The target is a four helix bundle protein from Candidatus Peribacteria.

Target sequence: MHIRMHEKLIVWQESHKLCVWVYQLTGKFPDRERFGLITQMQRASFSVSANIAEGNRRRTTRDKIRFLNISAASLEEVHSGFFLAKDLQYISLEEFHKTDIFINRVSYLLMRFTIALKNV

Starting minibinder sequence: MSEETESFLTLLSDLRTIAKYAVDDDLLDGIADSADGIVDEASDYDDVDQELVEEAKEAVLEAIAKRRRKRRARR

The two are predicted to dock like this:
């Protein structure tokens, strides 16, 4: 019963939680954004977790890191769309602050996982 | 229940929640593919309850089906 959660599972879990948050948050955006900002943010946030999962299945460390870098880029896309959502007043300043903290946590975990892979 | 079982169940529970808000079928297809991938990853762990993980995946697929029906009814 001494099973330890792997670093890859932790960042994967947090990326899913971020994705839940983004999907729920975009649910309150106006319908005119359905094929615009809503779709773009849902796709980008899902891509964060999907690229972590893809990296987990790769054989070489170089390939694993390549997919983690793609995940990080998707996270920046989420962040950028989130600033736009704030400026368009689709979300409150409180919601923006909470999401910013969440994005920074996932970014930190991605960095830590990438460093851990390089030191294996 | 092992910590790894709980982790995989949480990943699948999050996908079930995500499906409720997905705005197009391509996103729902991606969620289904991710659920399959989670089950595949879980199969590599000796101390994971595979039956619970498979049941959680079925709940994701049901949520996807429900979301597709709801989106059709809205049209």
């Amino acid at each position: 019963m001494h099973i330890r959660m792997h670093e890859k599972l932790i960042v994967w879990q947090e990326s899913h939680k971020l994705c839940v948050w983004v999907y729920q948050l975009t649910g309150k955006f106006p319908d005119r954004e359905r094929f615009g900002l809503i779709t773009q943010m849902q796709r980008a946030s899902f891509s964060v977790s999907a690229n972590i999962a893809e990296g987990n299945r790769r054989r070489t460390t170089r390939d694993k890191i390549r997919f983690l870098n793609i995940s990080a880029a998707s996270l920046e896309e989420v962040h950028s769309g989130f600033f736009l959502a704030k400026d368009l007043q689709y979300i409150s300043l409180e919601e923006f602050h909470k999401t910013d903290i969440f994005i920074n946590r996932v970014s930190y975990l991605l960095m830590r996982f990438t460093i851990a892979l390089k030191n294996v | 229940m092992s910590e790894e079982t709980e982790s995989f169940l949480t990943l699948l529970s999050d996908l079930r929640t995500i499906a409720k808000y997905a705005v197009d079928d391509d996103l729902l297809d991606g969620i289904a593919d991710s659920a399959d991938g989670i089950v595949d990853e879980a199969s590599d762990y000796d101390d994971v309850d595979q039956e619970l993980v498979e049941e959680a995946k079925e709940a994701v697929l049901e949520a996807i089906a429900k979301r597709r029906r709801k989106r059709r009814a809205r049209r």

All structures and effects on binding described here come from computational prediction, not from experiments.

The first mutant adds Leu27Phe and Arg74Glu to the starting binder, our initial reference, and is computed to be strongly unfavorable. In the reference, Leu27 on helix 2 rests against the target's Gln42 and Arg43, while Arg74 forms a salt bridge with its Asp31. The mutant cannot be placed reliably on the target. A bulky ring may fit poorly, or the reversed charge may repel Asp31.

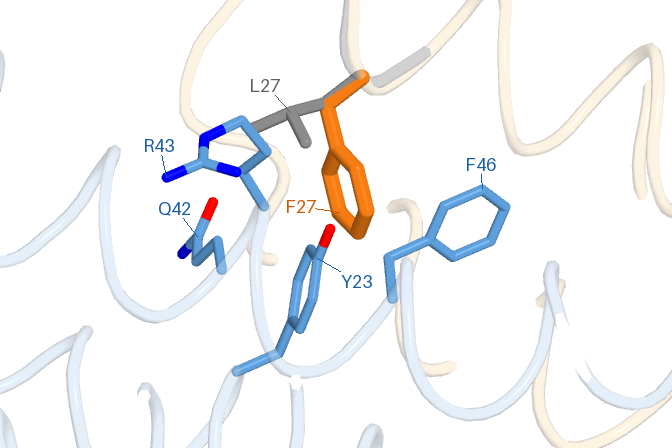
Leu27Phe overlaid on the reference pose near target Gln42, Arg43 and Phe46, with the old side chain gray, the new one orange and target residues blue. Throughout, dashed lines are the polar contacts of just the one model drawn; the description keeps to bonds found in a majority of the models.

Leu11Met with Thr17Ser, both on helix 1, underperforms badly in silico. Methionine keeps leucine's contacts with the target's Trp12, Gln13 and His16, but serine gives up threonine's packing on target Val20 and only grazes Gln24. Binder Asp14, Ile18 and Val23 also lose contacts, suggesting that small changes can unsettle the helix and the following loop.

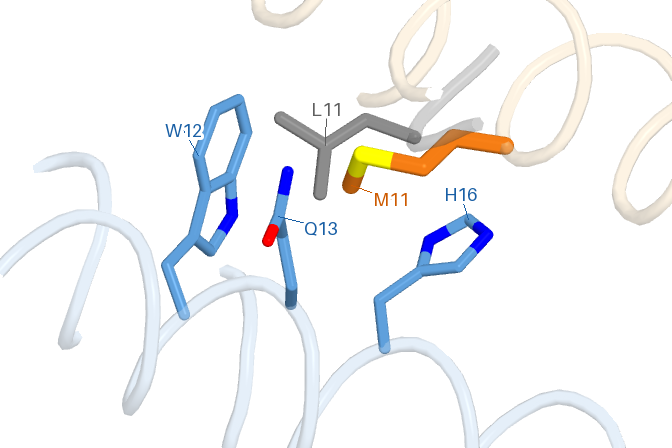
Leu11Met beside target Trp12, Gln13 and His16.

Glu4Thr and Phe8Tyr, near the start of helix 1, are together predicted to boost binding. Position 4 remains peripheral, brushing the target's Met1 and Met5 instead of Leu9, and tyrosine lies against Leu9 as phenylalanine did. The gains appear elsewhere: binder Ser7 now packs on target Leu9 and hydrogen-bonds to Gln13, and binder Tyr45 hydrogen-bonds to target Lys8. This end of the binder may be better seated, and the mutant becomes the reference.

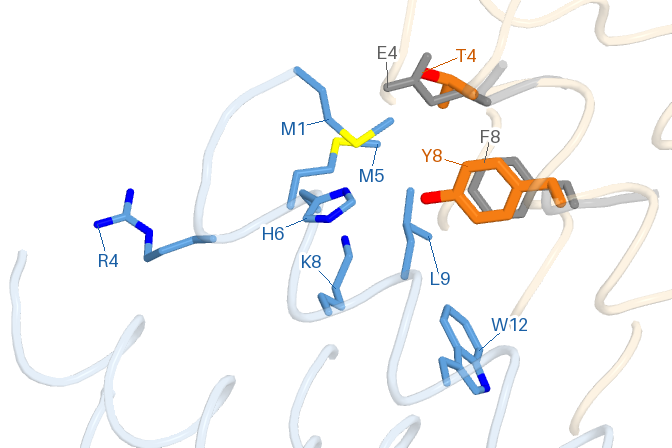
Phe8Tyr and Glu4Thr near target Met1, Met5, Lys8 and Leu9.

For Gly30Asp with Glu41Asp, on helix 2, the predicted effect is positive. Glycine hardly reaches the target's Phe46, whereas aspartate has a side chain to lay against the ring. The shorter acid at position 41 preserves the salt bridge to target Lys8 and the packing on Trp12. The added contact is a plausible cause, though neither substitution is tried alone. Both are carried forward.

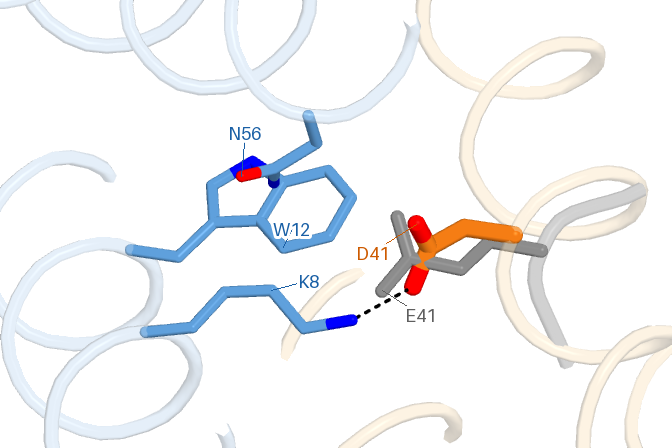
Glu41Asp with target Lys8, Trp12 and Asn56.

Leu11Trp plus Asp14Trp is predicted to diminish binding sharply. Leu11 normally nestles against the target's Trp12, Gln13 and His16, and Asp14 touches its His16 and Val20 while pairing with Lys17. No dependable pose emerges. The large indole rings may crowd helix 1, and tryptophan cannot replace the salt bridge.

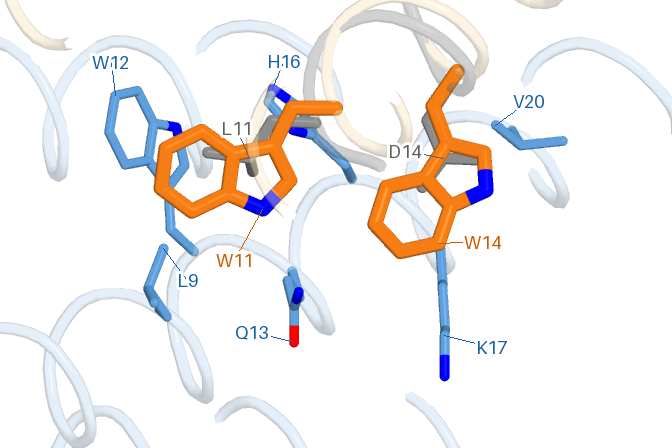
Asp14Trp and Leu11Trp among target Trp12, Gln13, His16, Lys17 and Val20.

Next, Ser7Ile and Ala22Leu are computed to be highly unfavorable. Isoleucine lacks the hydroxyl that lets serine bond to target Gln13. Ala22, in the loop after helix 1, only skims the target's Tyr23 and Gln42, but light contact need not mean spare room. The binder's placement becomes uncertain, so these explanations are tentative.

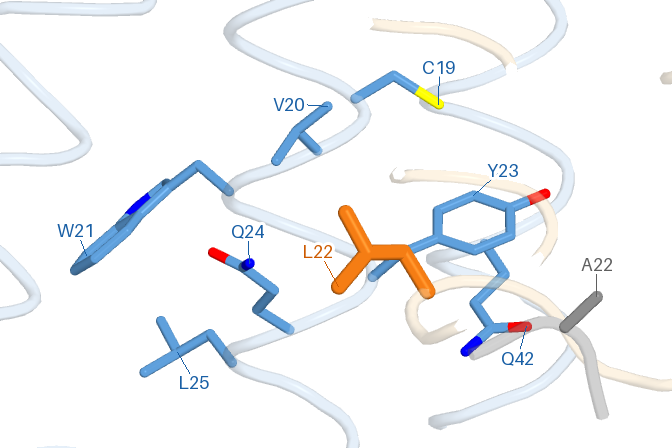
Ala22Leu overlaid on the reference pose near target Tyr23 and Gln42.

The mutant with Leu11Arg and Asp41Asn greatly underperforms the reference in silico. Of leucine's target partners, arginine retains only Trp12. Neutral asparagine loses both the salt bridge to target Lys8 and the packing on Trp12. Binder Ser7 and Tyr8 also let go, and a new hydrogen bond from binder Asp14 to target His16 apparently cannot compensate.

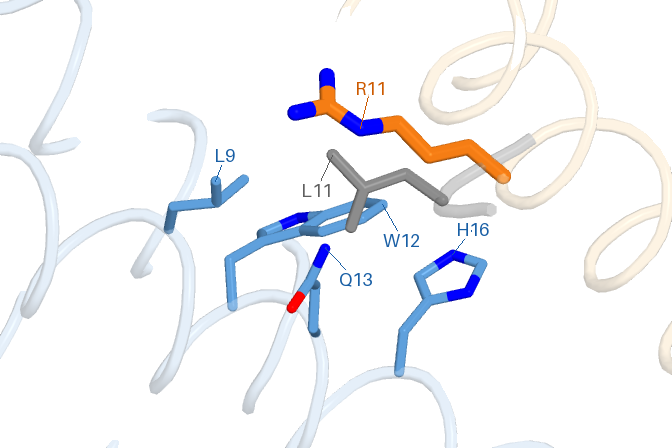
Leu11Arg near target Leu9, Trp12, Gln13 and His16.

Ser34His on helix 2 and Arg71Leu on helix 3 are computed to be favorable. Serine barely reaches the target's His16 and Phe46. Histidine hydrogen-bonds to the target's Trp12 and His16 and packs against Trp12, Phe46 and Ser49, as suits a polar ring in an aromatic patch. Arg71 has no stable contact in the reference, and leucine merely brushes target Arg34. Histidine therefore seems the likelier contributor, and both substitutions enter the reference.

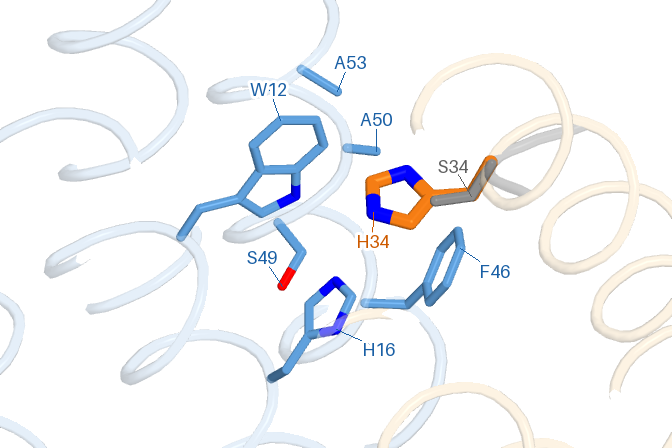
Ser34His among target Trp12, His16, Phe46 and Ser49.

With Leu11Lys and Asp24Asn, the predicted effect is strongly negative. Lysine preserves leucine's contacts, but in the binder's loop, asparagine surrenders the salt bridge to target Arg43 and only grazes Thr39. Binder Tyr8 and Thr17 also lose their packing. Both substitutions make the binder more positive, which may suit this rather basic target face poorly.

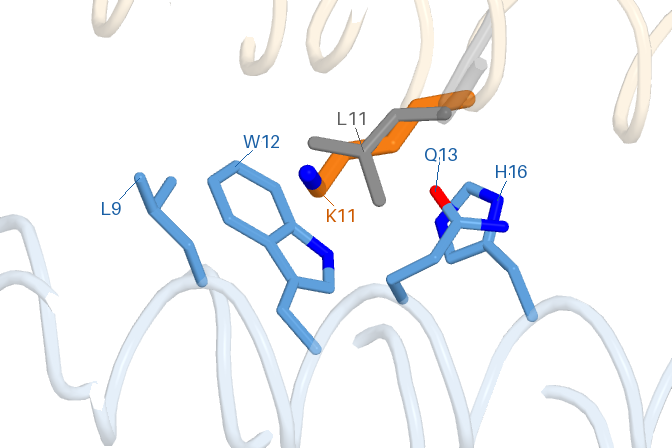
Leu11Lys beside target Trp12, Gln13 and His16.

Tyr8Ile combined with Val23Asn is predicted to diminish binding greatly. Isoleucine fails to hold tyrosine's contact with target Leu9. In the loop, asparagine hydrogen-bonds to target Thr39 but loses valine's packing on Thr39 and Gln42. On helix 2, His34 loses its bond to target Trp12, and Asp41 trades target Lys8 for Arg57. A new hydrogen bond seems a poor exchange for a close fit.

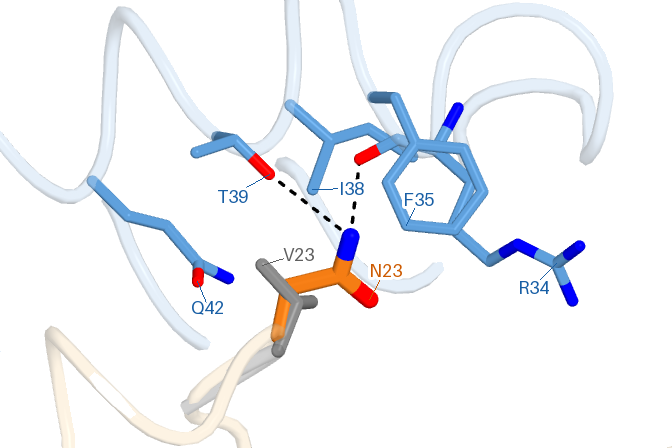
Val23Asn near target Arg34, Ile38, Thr39 and Gln42.

Ala22Phe and Ile38Val underperform by a wide margin in silico. Phenylalanine brings a large ring to the loop beside the target's Tyr23 and Gln42, while valine shortens the helix 2 side chain that rests on target Trp12. Without a trustworthy pose, crowding and lost packing are both possible explanations.

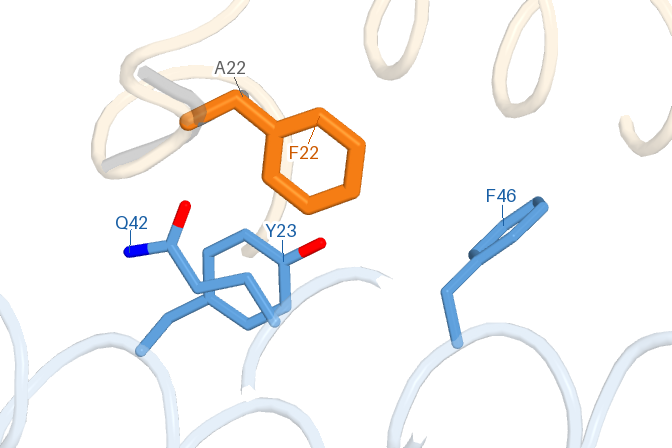
Ala22Phe with target Tyr23, Gln42 and Phe46.

Ala22Phe returns alongside Leu11Ala, and the pair is computed to be very unfavorable. Again the binder finds no reliable position. Alanine removes most of the side chain that meets the target's Trp12, Gln13 and His16, although the recurring phenylalanine could equally be responsible.

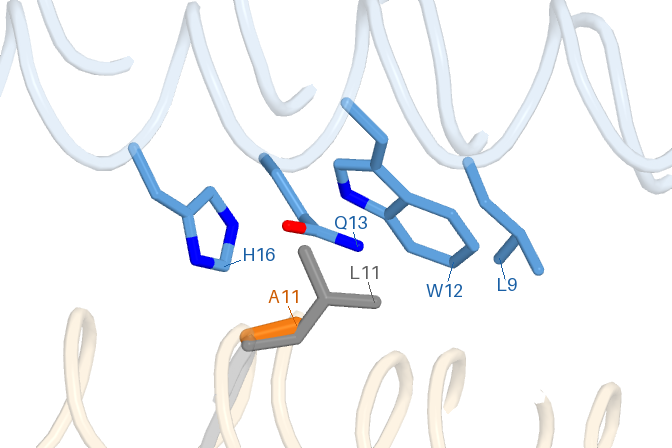
Leu11Ala overlaid on the reference pose near target Trp12, Gln13 and His16.

The predicted effect of Tyr8Gln with Tyr45Arg is negative. Tyr8 covers target Leu9, and Tyr45, in the loop after helix 2, packs on target Met5 and hydrogen-bonds to Lys8. Neither replacement keeps a lasting contact. Flexible polar side chains probably cover these nonpolar residues less well, and arginine may be repelled by Lys8.

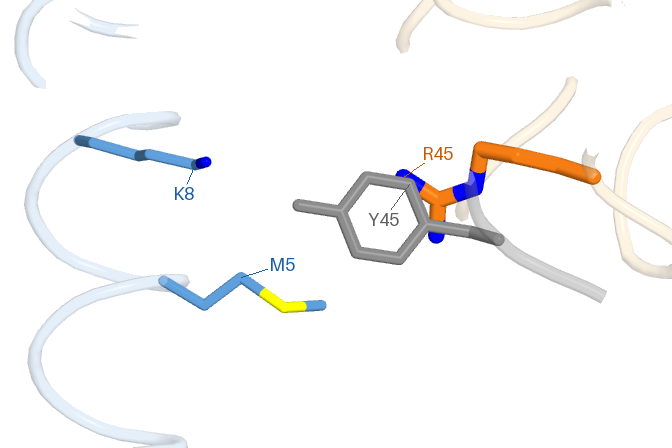
Tyr45Arg near target Met5 and Lys8.

Tyr8Ala with Ala22Val falls far short of the reference in silico. Alanine no longer reaches target Leu9. Valine does pack on target Tyr23, but its binder neighbor Val23 stops packing on Gln42, and binder Thr17 leaves target Val20. Extra bulk in the loop may gain local contact at the expense of the surrounding fit.

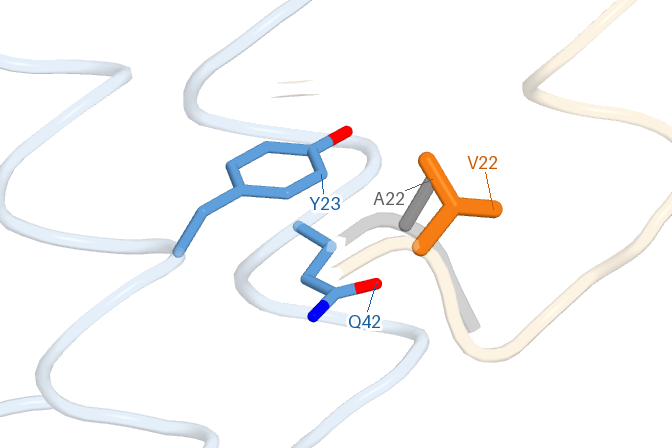
Ala22Val beside target Tyr23 and Gln42.

Ile38Phe and Leu71Val are predicted to diminish binding substantially. Phenylalanine still packs on target Trp12, and position 71 gains a backbone hydrogen bond to target Arg34. However, Ser7, Tyr8 and Thr17 on helix 1 all lose contacts. The larger ring may shift the binder, though the local contacts do not establish this.

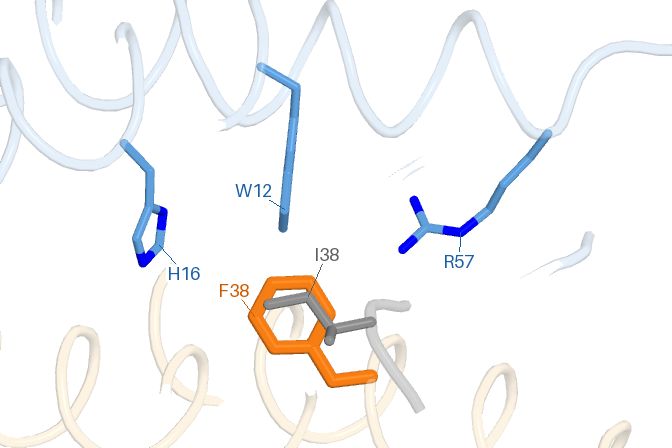
Ile38Phe with target Trp12, His16 and Arg57.

For Tyr8Lys plus Ile38Leu, the predicted effect is markedly negative. The new lysine leaves target Leu9 to form a salt bridge with Glu7, while the new leucine leaves target Trp12 and barely meets Glu7. Binder Leu11 loses its packing on target Gln13 and its backbone bond to His16. The salt bridge thus appears to belong to a displaced, poorer pose.

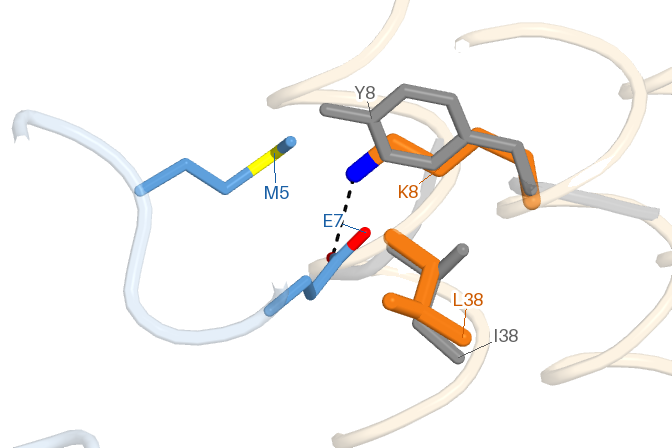
Tyr8Lys and Ile38Leu near target Met5 and Glu7, with the reference binder overlaid on the new pose.

Tyr8Glu together with Tyr45Val is computed to be strongly unfavorable. Glutamate makes no stable contact in place of the ring on target Leu9. Valine, short and without a hydroxyl, engages neither target Met5 nor Lys8. Binder Thr17 and His34 also lose contacts, suggesting that the tyrosines help position the wider interface.

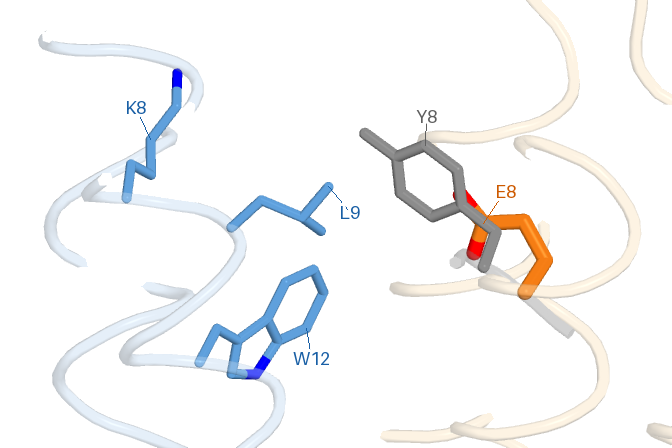
Tyr8Glu near target Lys8, Leu9 and Trp12.

Leu11Tyr with Leu71Gln underperforms severely in silico. Tyrosine keeps leucine's contacts and adds a hydrogen bond to the backbone of target Leu9, while glutamine loses the faint touch on target Arg34. Binder Ser7, Tyr8 and Thr17 lose contacts too, so accommodating the ring may disturb helix 1.

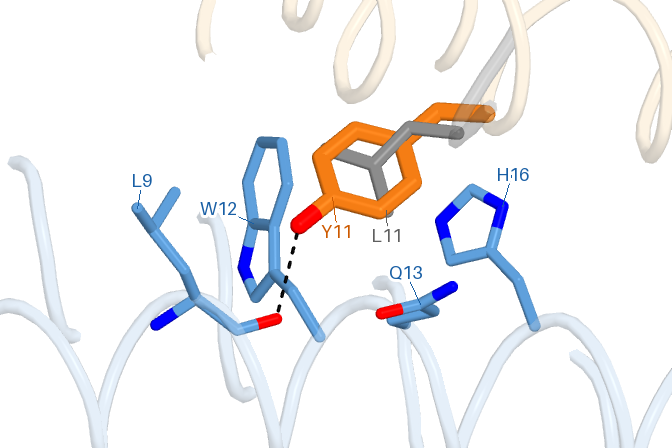
Leu11Tyr among target Leu9, Trp12, Gln13 and His16.

The best design is therefore the reference carrying Glu4Thr, Phe8Tyr, Gly30Asp, Ser34His, Glu41Asp and Arg71Leu. It far outperforms the starting binder in silico, and its interface is predicted with confidence.

Final sequence: MSETTESYLTLLSDLRTIAKYAVDDDLLDDIADHADGIVDDASDYDDVDQELVEEAKEAVLEAIAKRRRKLRARR

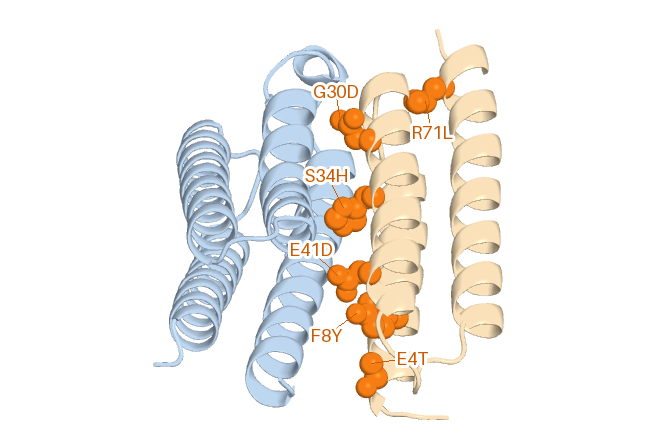
The final complex, with the target pale blue, the binder pale orange and side chains that differ from the start shown as orange spheres.

Because substitutions come in pairs, preferences at single positions remain inferences. On helix 1, the predictions favor a small hydrogen-bonding Ser7 by target Gln13, an aromatic residue at position 8 over target Leu9, and Leu11 against target Trp12, Gln13 and His16. Binder Asp14, Thr17, Ile18 and Tyr21 continue the contact along the target's His16, Val20 and Tyr23. In the adjoining loop, they favor a small Ala22, a nonpolar Val23 against target Ile38, Thr39 and Gln42, and an acidic Asp24 facing target Arg43.

On helix 2, the favored arrangement has Leu27 against target Gln42 and Arg43, Asp30 and Ile31 on target Phe46, and the polar ring of His34 bonding to target Trp12 and His16. Binder Ile38 packs on that same tryptophan, while an acid at position 41 and the hydroxyl of Tyr45 engage target Lys8.

The predictions argue against replacing Leu11 or Ile38, enlarging Ala22, removing the rings at positions 8 and 45, or neutralizing the acids that face the target's basic residues. They also disfavor gaining a local contact at the cost of packing across the rest of the interface.